Binder mutations against a DUF3006 domain-containing protein

The target was a DUF3006 domain-containing protein from Bacillales, or possibly one domain of it.

Target sequence: MNSNKYTLDRYEENVGVLLLKGDESQELLVDRDKLAGAKEGDILLVETDGSNEVLKVTVLEEETKVTKEKIEGLLEMLKNKKL

Starting minibinder: ESFEHIFDRAVKRLLAALSGGNSEEALDVLAQRLRDELRKAGFSRGEQDFALREWAEIKRDLEEILAAQ

Predicted structure:
Amino acid sequence: MNSNKYTLDRYEENVGVLLLKGDESQELLVDRDKLAGAKEGDILLVETDGSNEVLKVTVLEEETKVTKEKIEGLLEMLKNKKL
Amino acid sequence: ESFEHIFDRAVKRLLAALSGGNSEEALDVLAQRLRDELRKAGFSRGEQDFALREWAEIKRDLEEILAAQ
């Protein structure tokens, strides 16, 4: 059993595209029905079995909030730099 | 899908990757993904090149901001 953190990048039809936190070059594709209504940008804890089958997906609400606040702050700094 | 939508998503990935300490190799993959998504959406090579230049400028600006912290 493995667990890893991902960011839900986008939905493509029936599939959510998740990007591994710490190495967003690595994608994980997860059926939409396993994502329980998670929203783009949510930080997800994904638990897999020894065959890399997704067992459980949990939205990490506090980490999602902190990450969104950090990204919003960086966007504001970018706007100020480009004045 | 529109150019702006694809580009905005690419910038969000960049912000998350830089915040998360992703390697230059991972960042290079993100740049390639931006080009590929624009190509699949039917945008010209010139539009792809423009997007990558703008993306690279944002990357440099973010790196400077993060280094100052």

All structures, and every gain or loss in binding, were computational predictions that no experiment checked.

The first mutant added A26V, E37N and L66V to the starting binder and ranked better, becoming the incumbent. In binder helix 2, V26 packed against target loop residues E24 and S25, where alanine had only grazed the loop. N37 gave up a salt bridge to target R10, and V66 lost a faint contact with target L74. The fuller packing may have outweighed those losses, but no mutation was tested alone.

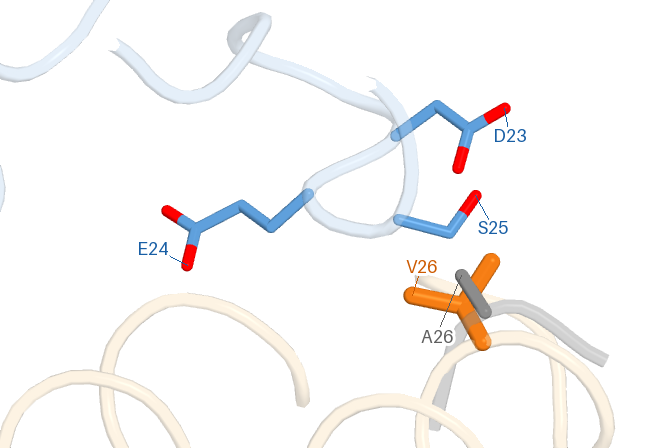
A26V is shown beside target D23, E24 and S25, with the old side chain gray, the new one orange and target residues blue. Here and below, any dashes link polar atoms that lie close in one sampled model; some don't hold up in repeat predictions, and the text doesn't count them.

R13K, N37S and E64G together made a far poorer predicted binder and were dropped. In the incumbent, R13 had packed against target L19 and paired with target E24, while E64 had paired with target K81. The mutant could not be placed reliably, so disruption of those salt bridges was only a possible cause.

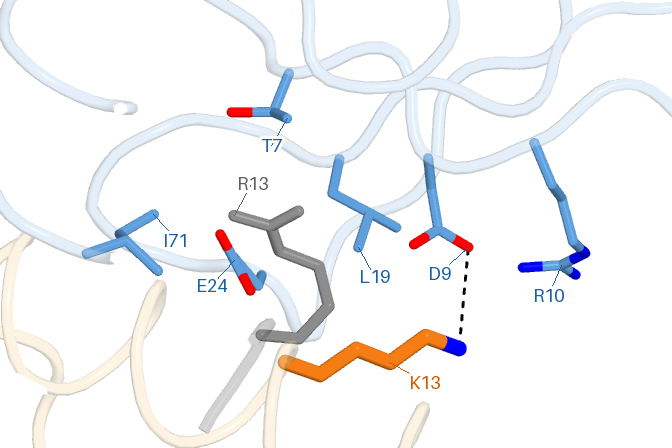
R13K is shown with nearby target residues, including D9, R10, L19 and E24.

The combination of H5T, L15V and K40H was computed to be unfavorable and was not kept. Binder V15 still met target I71, L74 and L75, as leucine had. However, T5 lost the hydrogen bond to target E40 and H40 lost the salt bridge to target E12, which suggested a cost in polar contacts.

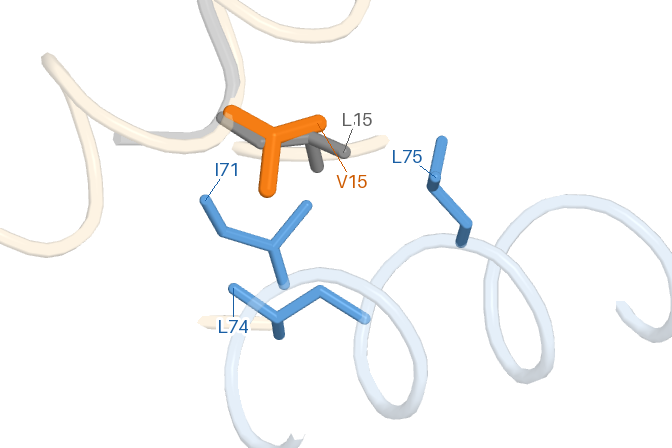
L15V is shown facing target I71, L74 and L75.

With L15A alone, the modelled interaction got much stronger, and this mutant became the incumbent. Alanine only brushed target I71, L74 and L75, where leucine had packed, but binder A16 now met target I71 and binder D61 met target L78. A very small side chain may have let the binder settle better against this target helix. The earlier valine was bulkier, and its own effect was obscured by accompanying mutations.

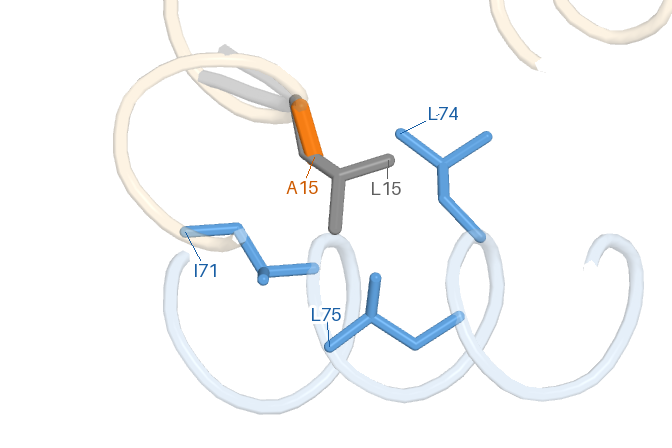
L15A is shown facing target I71, L74 and L75.

L62I, in binder helix 3, was expected to hurt, so leucine stayed. It had packed against target L78, which isoleucine scarcely reached. The two side chains are equally large, so the difference probably lay in shape, with isoleucine branching closer to the backbone.

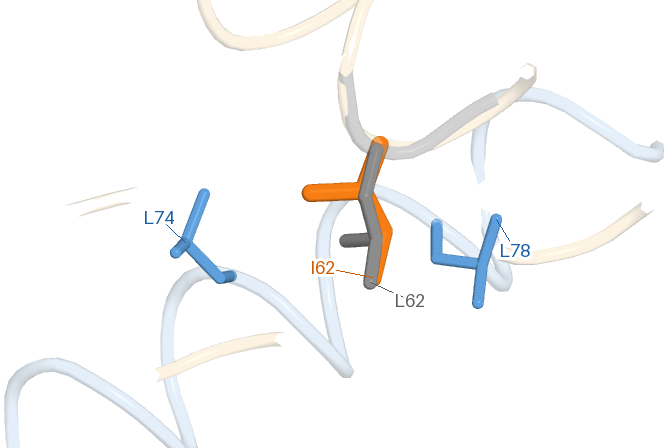
L62I is shown near target L74 and L78.

A mutant carrying V29L, R33F and E64K ranked far worse and gave no dependable complex. Binder V29 had rested on target S25, while R33 and E64 had formed salt bridges with target E27 and K81. Removing one charge and reversing the other plausibly spoiled both pairings.

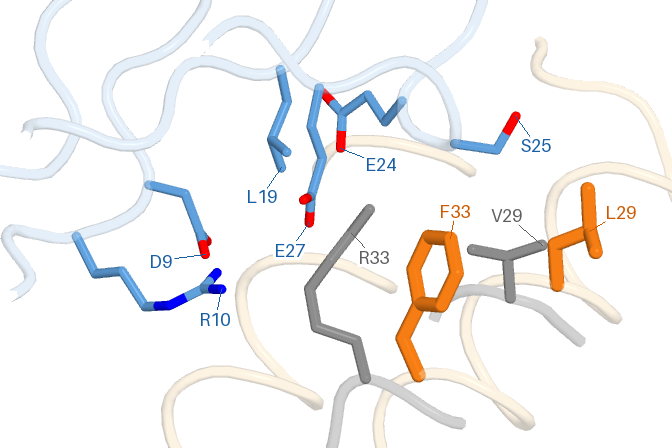
R33F and V29L are shown with target residues including L19, E24, S25 and E27.

R9W, in binder helix 1, was computed to be strongly unfavorable. Arginine had formed salt bridges with target D9 and E40. Tryptophan packed against D9 and hydrogen-bonded to it but could replace neither bridge, suggesting that this acidic patch favored a positive charge over aromatic bulk.

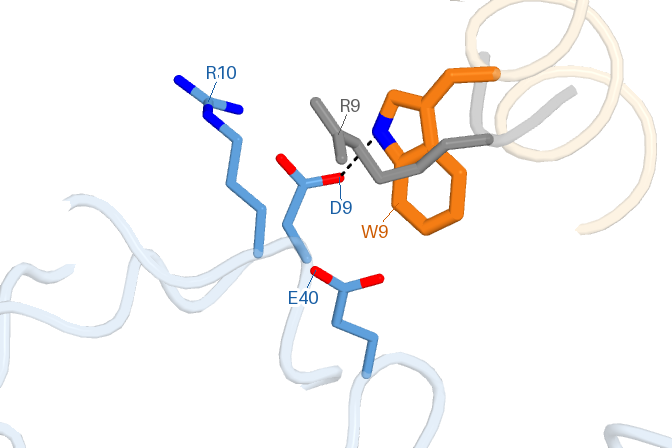
R9W is shown beside target D9, R10 and E40.

N22Q gave a better predicted binder and was carried forward in the new incumbent. In the loop between binder helices 1 and 2, asparagine had only skimmed target G22, D23 and E24. Glutamine packed against target G22 and hydrogen-bonded to the E24 backbone, its extra methylene probably supplying the reach.

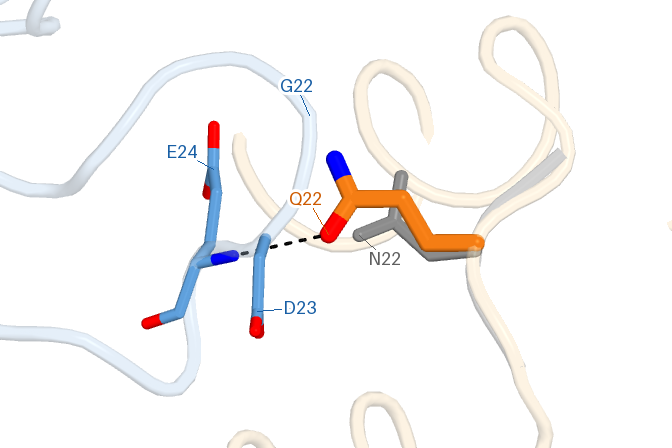
N22Q is shown next to target G22, D23 and E24.

H5Y, R33P and L62P together ranked far worse than that incumbent, and no trustworthy binding arrangement emerged. The replaced residues had contacted target E40, E27 and L78, respectively. Proline lacks the backbone hydrogen that helices rely on, so the mutations may also have distorted binder helices 2 and 3.

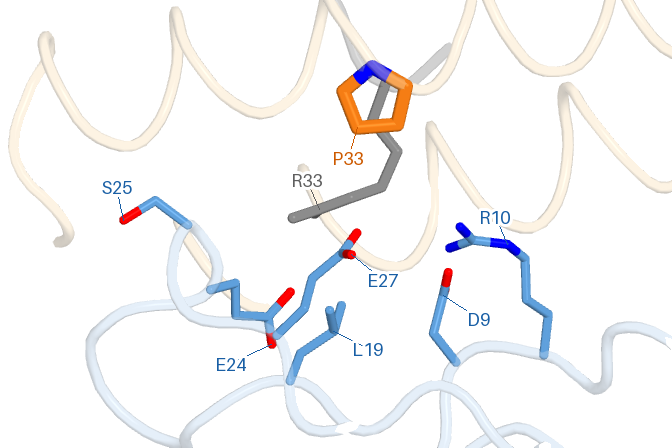
R33P is shown near target L19, E24 and E27, with the mutant laid onto the earlier design's pose.

H5R, S19L and N37I left the modelled interaction about as strong as before, and the incumbent stayed. Binder R5 turned a hydrogen bond with target E40 into a salt bridge. Binder L19 packed against target K70, I71 and L74, and binder I37 against target R10, where the old residues had made only light contact. Binder K40 lost its salt bridge to target E12, so gains and losses may have cancelled.

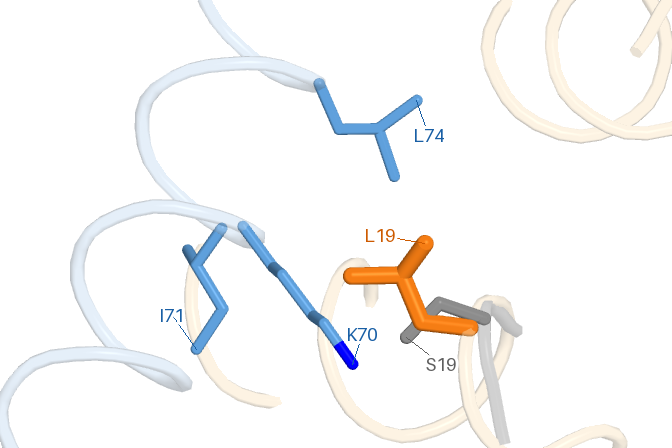
S19L is shown against target K70, I71 and L74.

V26Y was expected to hurt considerably and was discarded. Valine had packed against target E24, and tyrosine spread over G22 and D23 as well. Meanwhile, binder Q22 lost its packing on target G22, and binder H5 and R9 lost their bonds to target E40. The large ring may have shifted the binder at the expense of distant contacts.

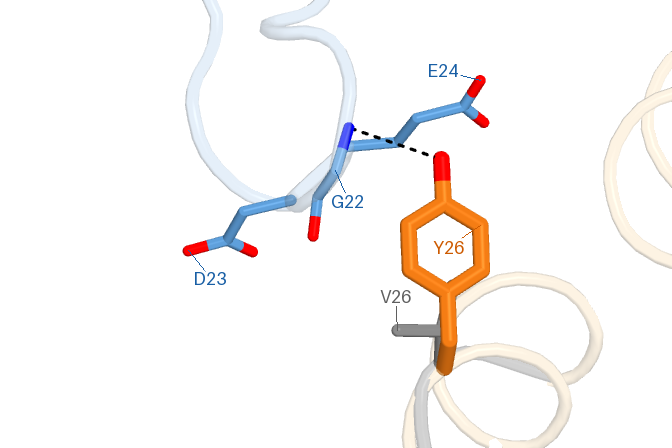
V26Y is shown beside target G22, D23 and E24, with the old binder laid onto the new pose.

E1Y, at the binder's N-terminus, ranked worse. It replaced a like-charge approach to target E40 with hydrogen bonds to that residue and to the backbone of target Y11, although binder V26 lost its packing on target E24. These mostly attractive changes did not readily explain the result.

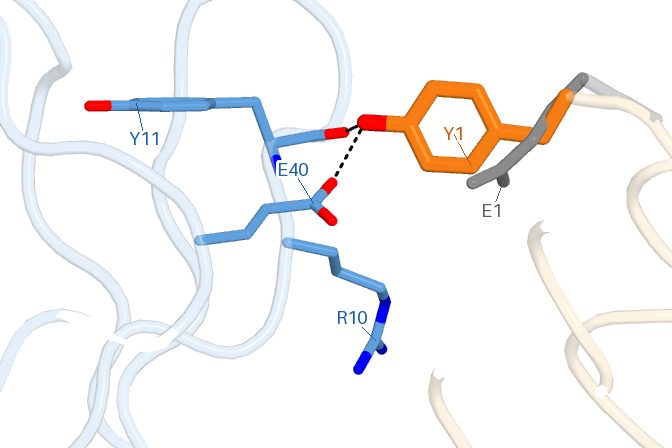
E1Y is shown near target R10, Y11 and E40.

S19L on its own was computed to be roughly neutral and was not adopted. Serine had lightly touched target K70 and L74, whereas leucine packed against both and against I71. Binder L62, I65 and V66 also gained contact with target L74, while binder Q69 lost target M77. Extra hydrophobic packing here brought no clear predicted benefit.

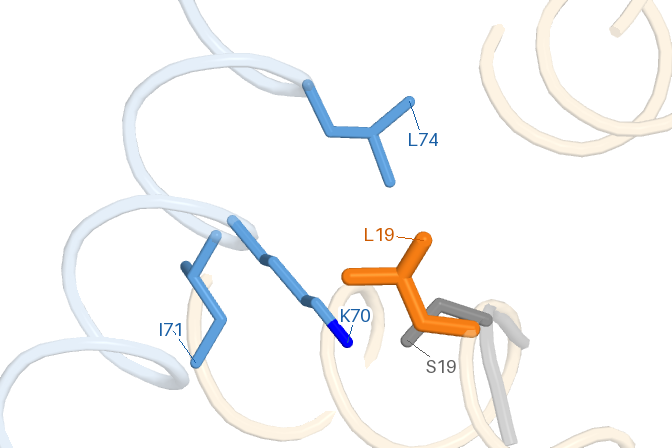
S19L is shown with target K70, I71 and L74.

The N37Q mutant ranked about level with the incumbent, which was retained. The longer amide packed against target R10, where asparagine had only grazed R10 and E12. As with the earlier isoleucine, closer contact from this position appeared to matter little.

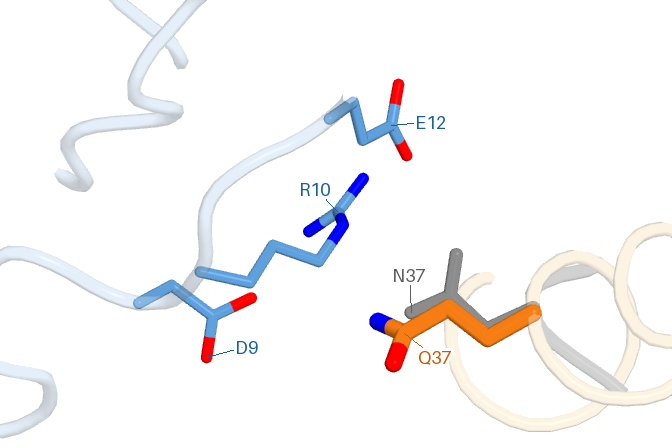
N37Q is shown near target D9, R10 and E12.

With H5K, R33Y and D61E, the modelled interaction got far weaker, and the binder's placement was uncertain. Binder H5 had hydrogen-bonded to target E40, and D61 had packed against target L78 and K81. R33Y was a plausible culprit, since tyrosine could not preserve the salt bridge to target E27, but its effect was not isolated.

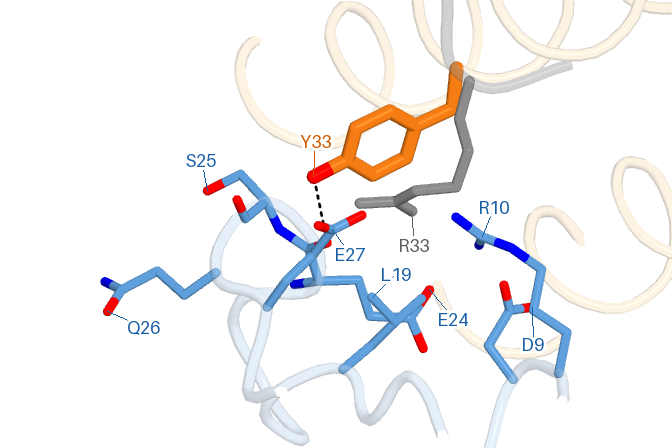
R33Y is shown with target residues including L19, E24, Q26 and E27.

Combining R9Y, R33Y and Q69H produced a far poorer predicted binder, again without a reliable pose. Binder Q69 had leaned on target M77, and the two arginines had paired with target E40 and E27. Losing both positive charges probably left those acidic sites poorly matched.

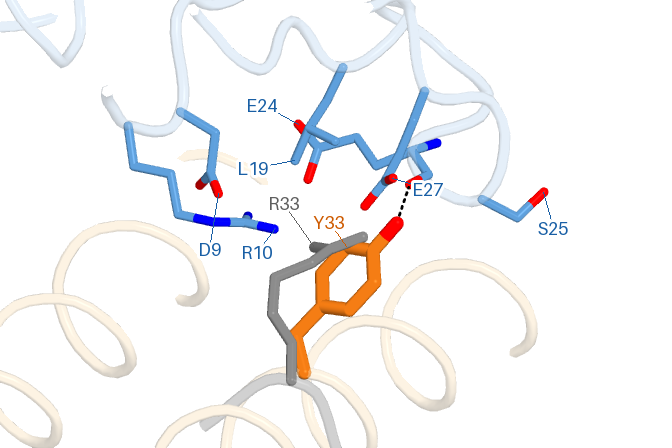
R33Y is shown with target residues including R10, L19, E24 and E27.

K12M, V26N and R33N were jointly computed to be very unfavorable. Binder M12 only grazed target I71, where lysine had packed, and N26 traded packing on target E24 for a backbone hydrogen bond and contact with target G22. Binder N33 kept the hydrogen bond to the target E24 backbone but lost arginine's packing on target L19 and E27, along with the salt bridge. A short neutral amide seemed to do only part of arginine's job.

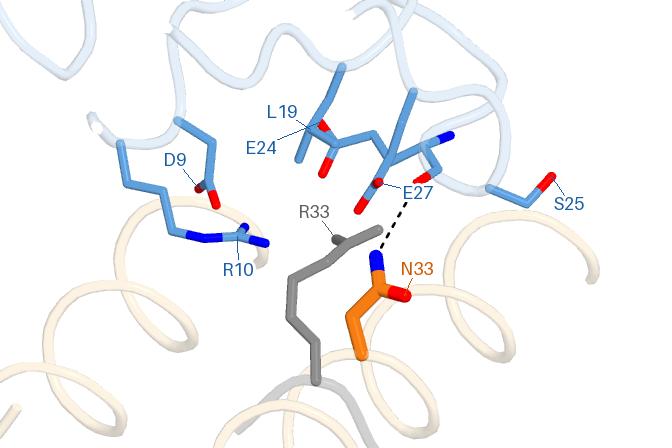
R33N is shown with target residues including L19, E24, S25 and E27.

A15W, K40W and E64V together ranked far worse, and no credible complex was obtained. Binder K40 and E64 had formed salt bridges with target E12 and K81, which neither replacement could make. Tryptophan at binder position 15 may also have crowded target I71, L74 and L75.

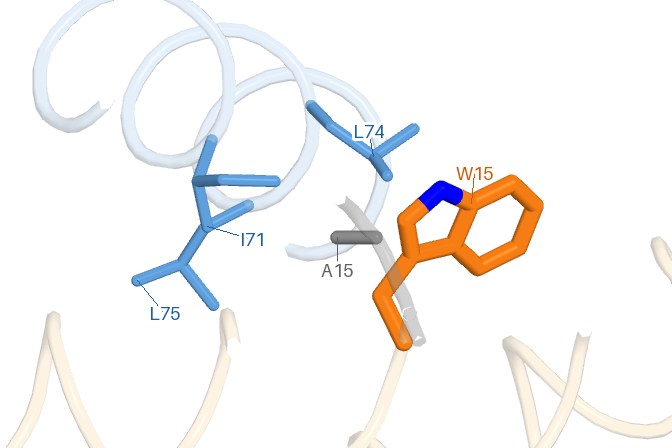
A15W is shown facing target I71, L74 and L75.

The best design overall was the incumbent established by N22Q. It carried L15A, N22Q, A26V, E37N and L66V, ranked far better than the start, and had a confidently predicted interface.

Final sequence: ESFEHIFDRAVKRLAAALSGGQSEEVLDVLAQRLRDNLRKAGFSRGEQDFALREWAEIKRDLEEIVAAQ

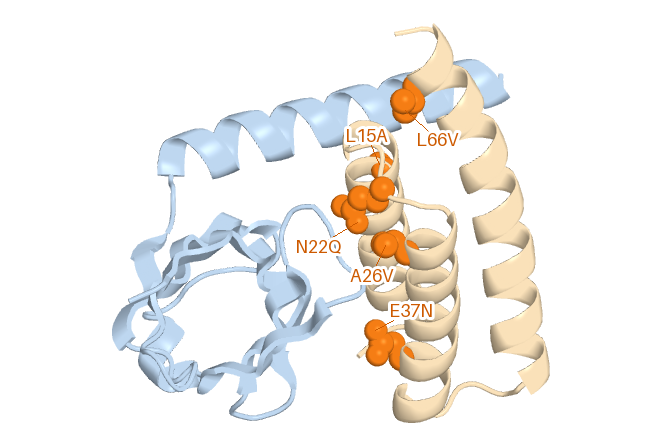
The whole final complex is shown with the target pale blue, the binder pale orange and side chains that differ from the start as orange spheres.

Along the target's strands and loops, the predictions favored long, positively charged binder side chains: R9 for target E40, R13 for E24, R33 for E27 and K40 for E12. Only R9 was tested alone, although every mutant that replaced R33 ranked far worse. The target loop from G22 to S25 was best served by glutamine at binder position 22, reaching its backbone, and a compact valine at 26.

Against the target's helical surface, the predictions favored a small alanine at binder position 15 and leucine at 62, with binder A16, I58 and I65 supplying further packing and E64 pairing with target K81. Larger side chains at binder positions 19 and 37 offered no clear gain. The models argued against tryptophan at 9, tyrosine at 1 or 26 and isoleucine at 62 and, less directly, against tryptophan at 15, prolines within helices and removing the charge at 33 or 64.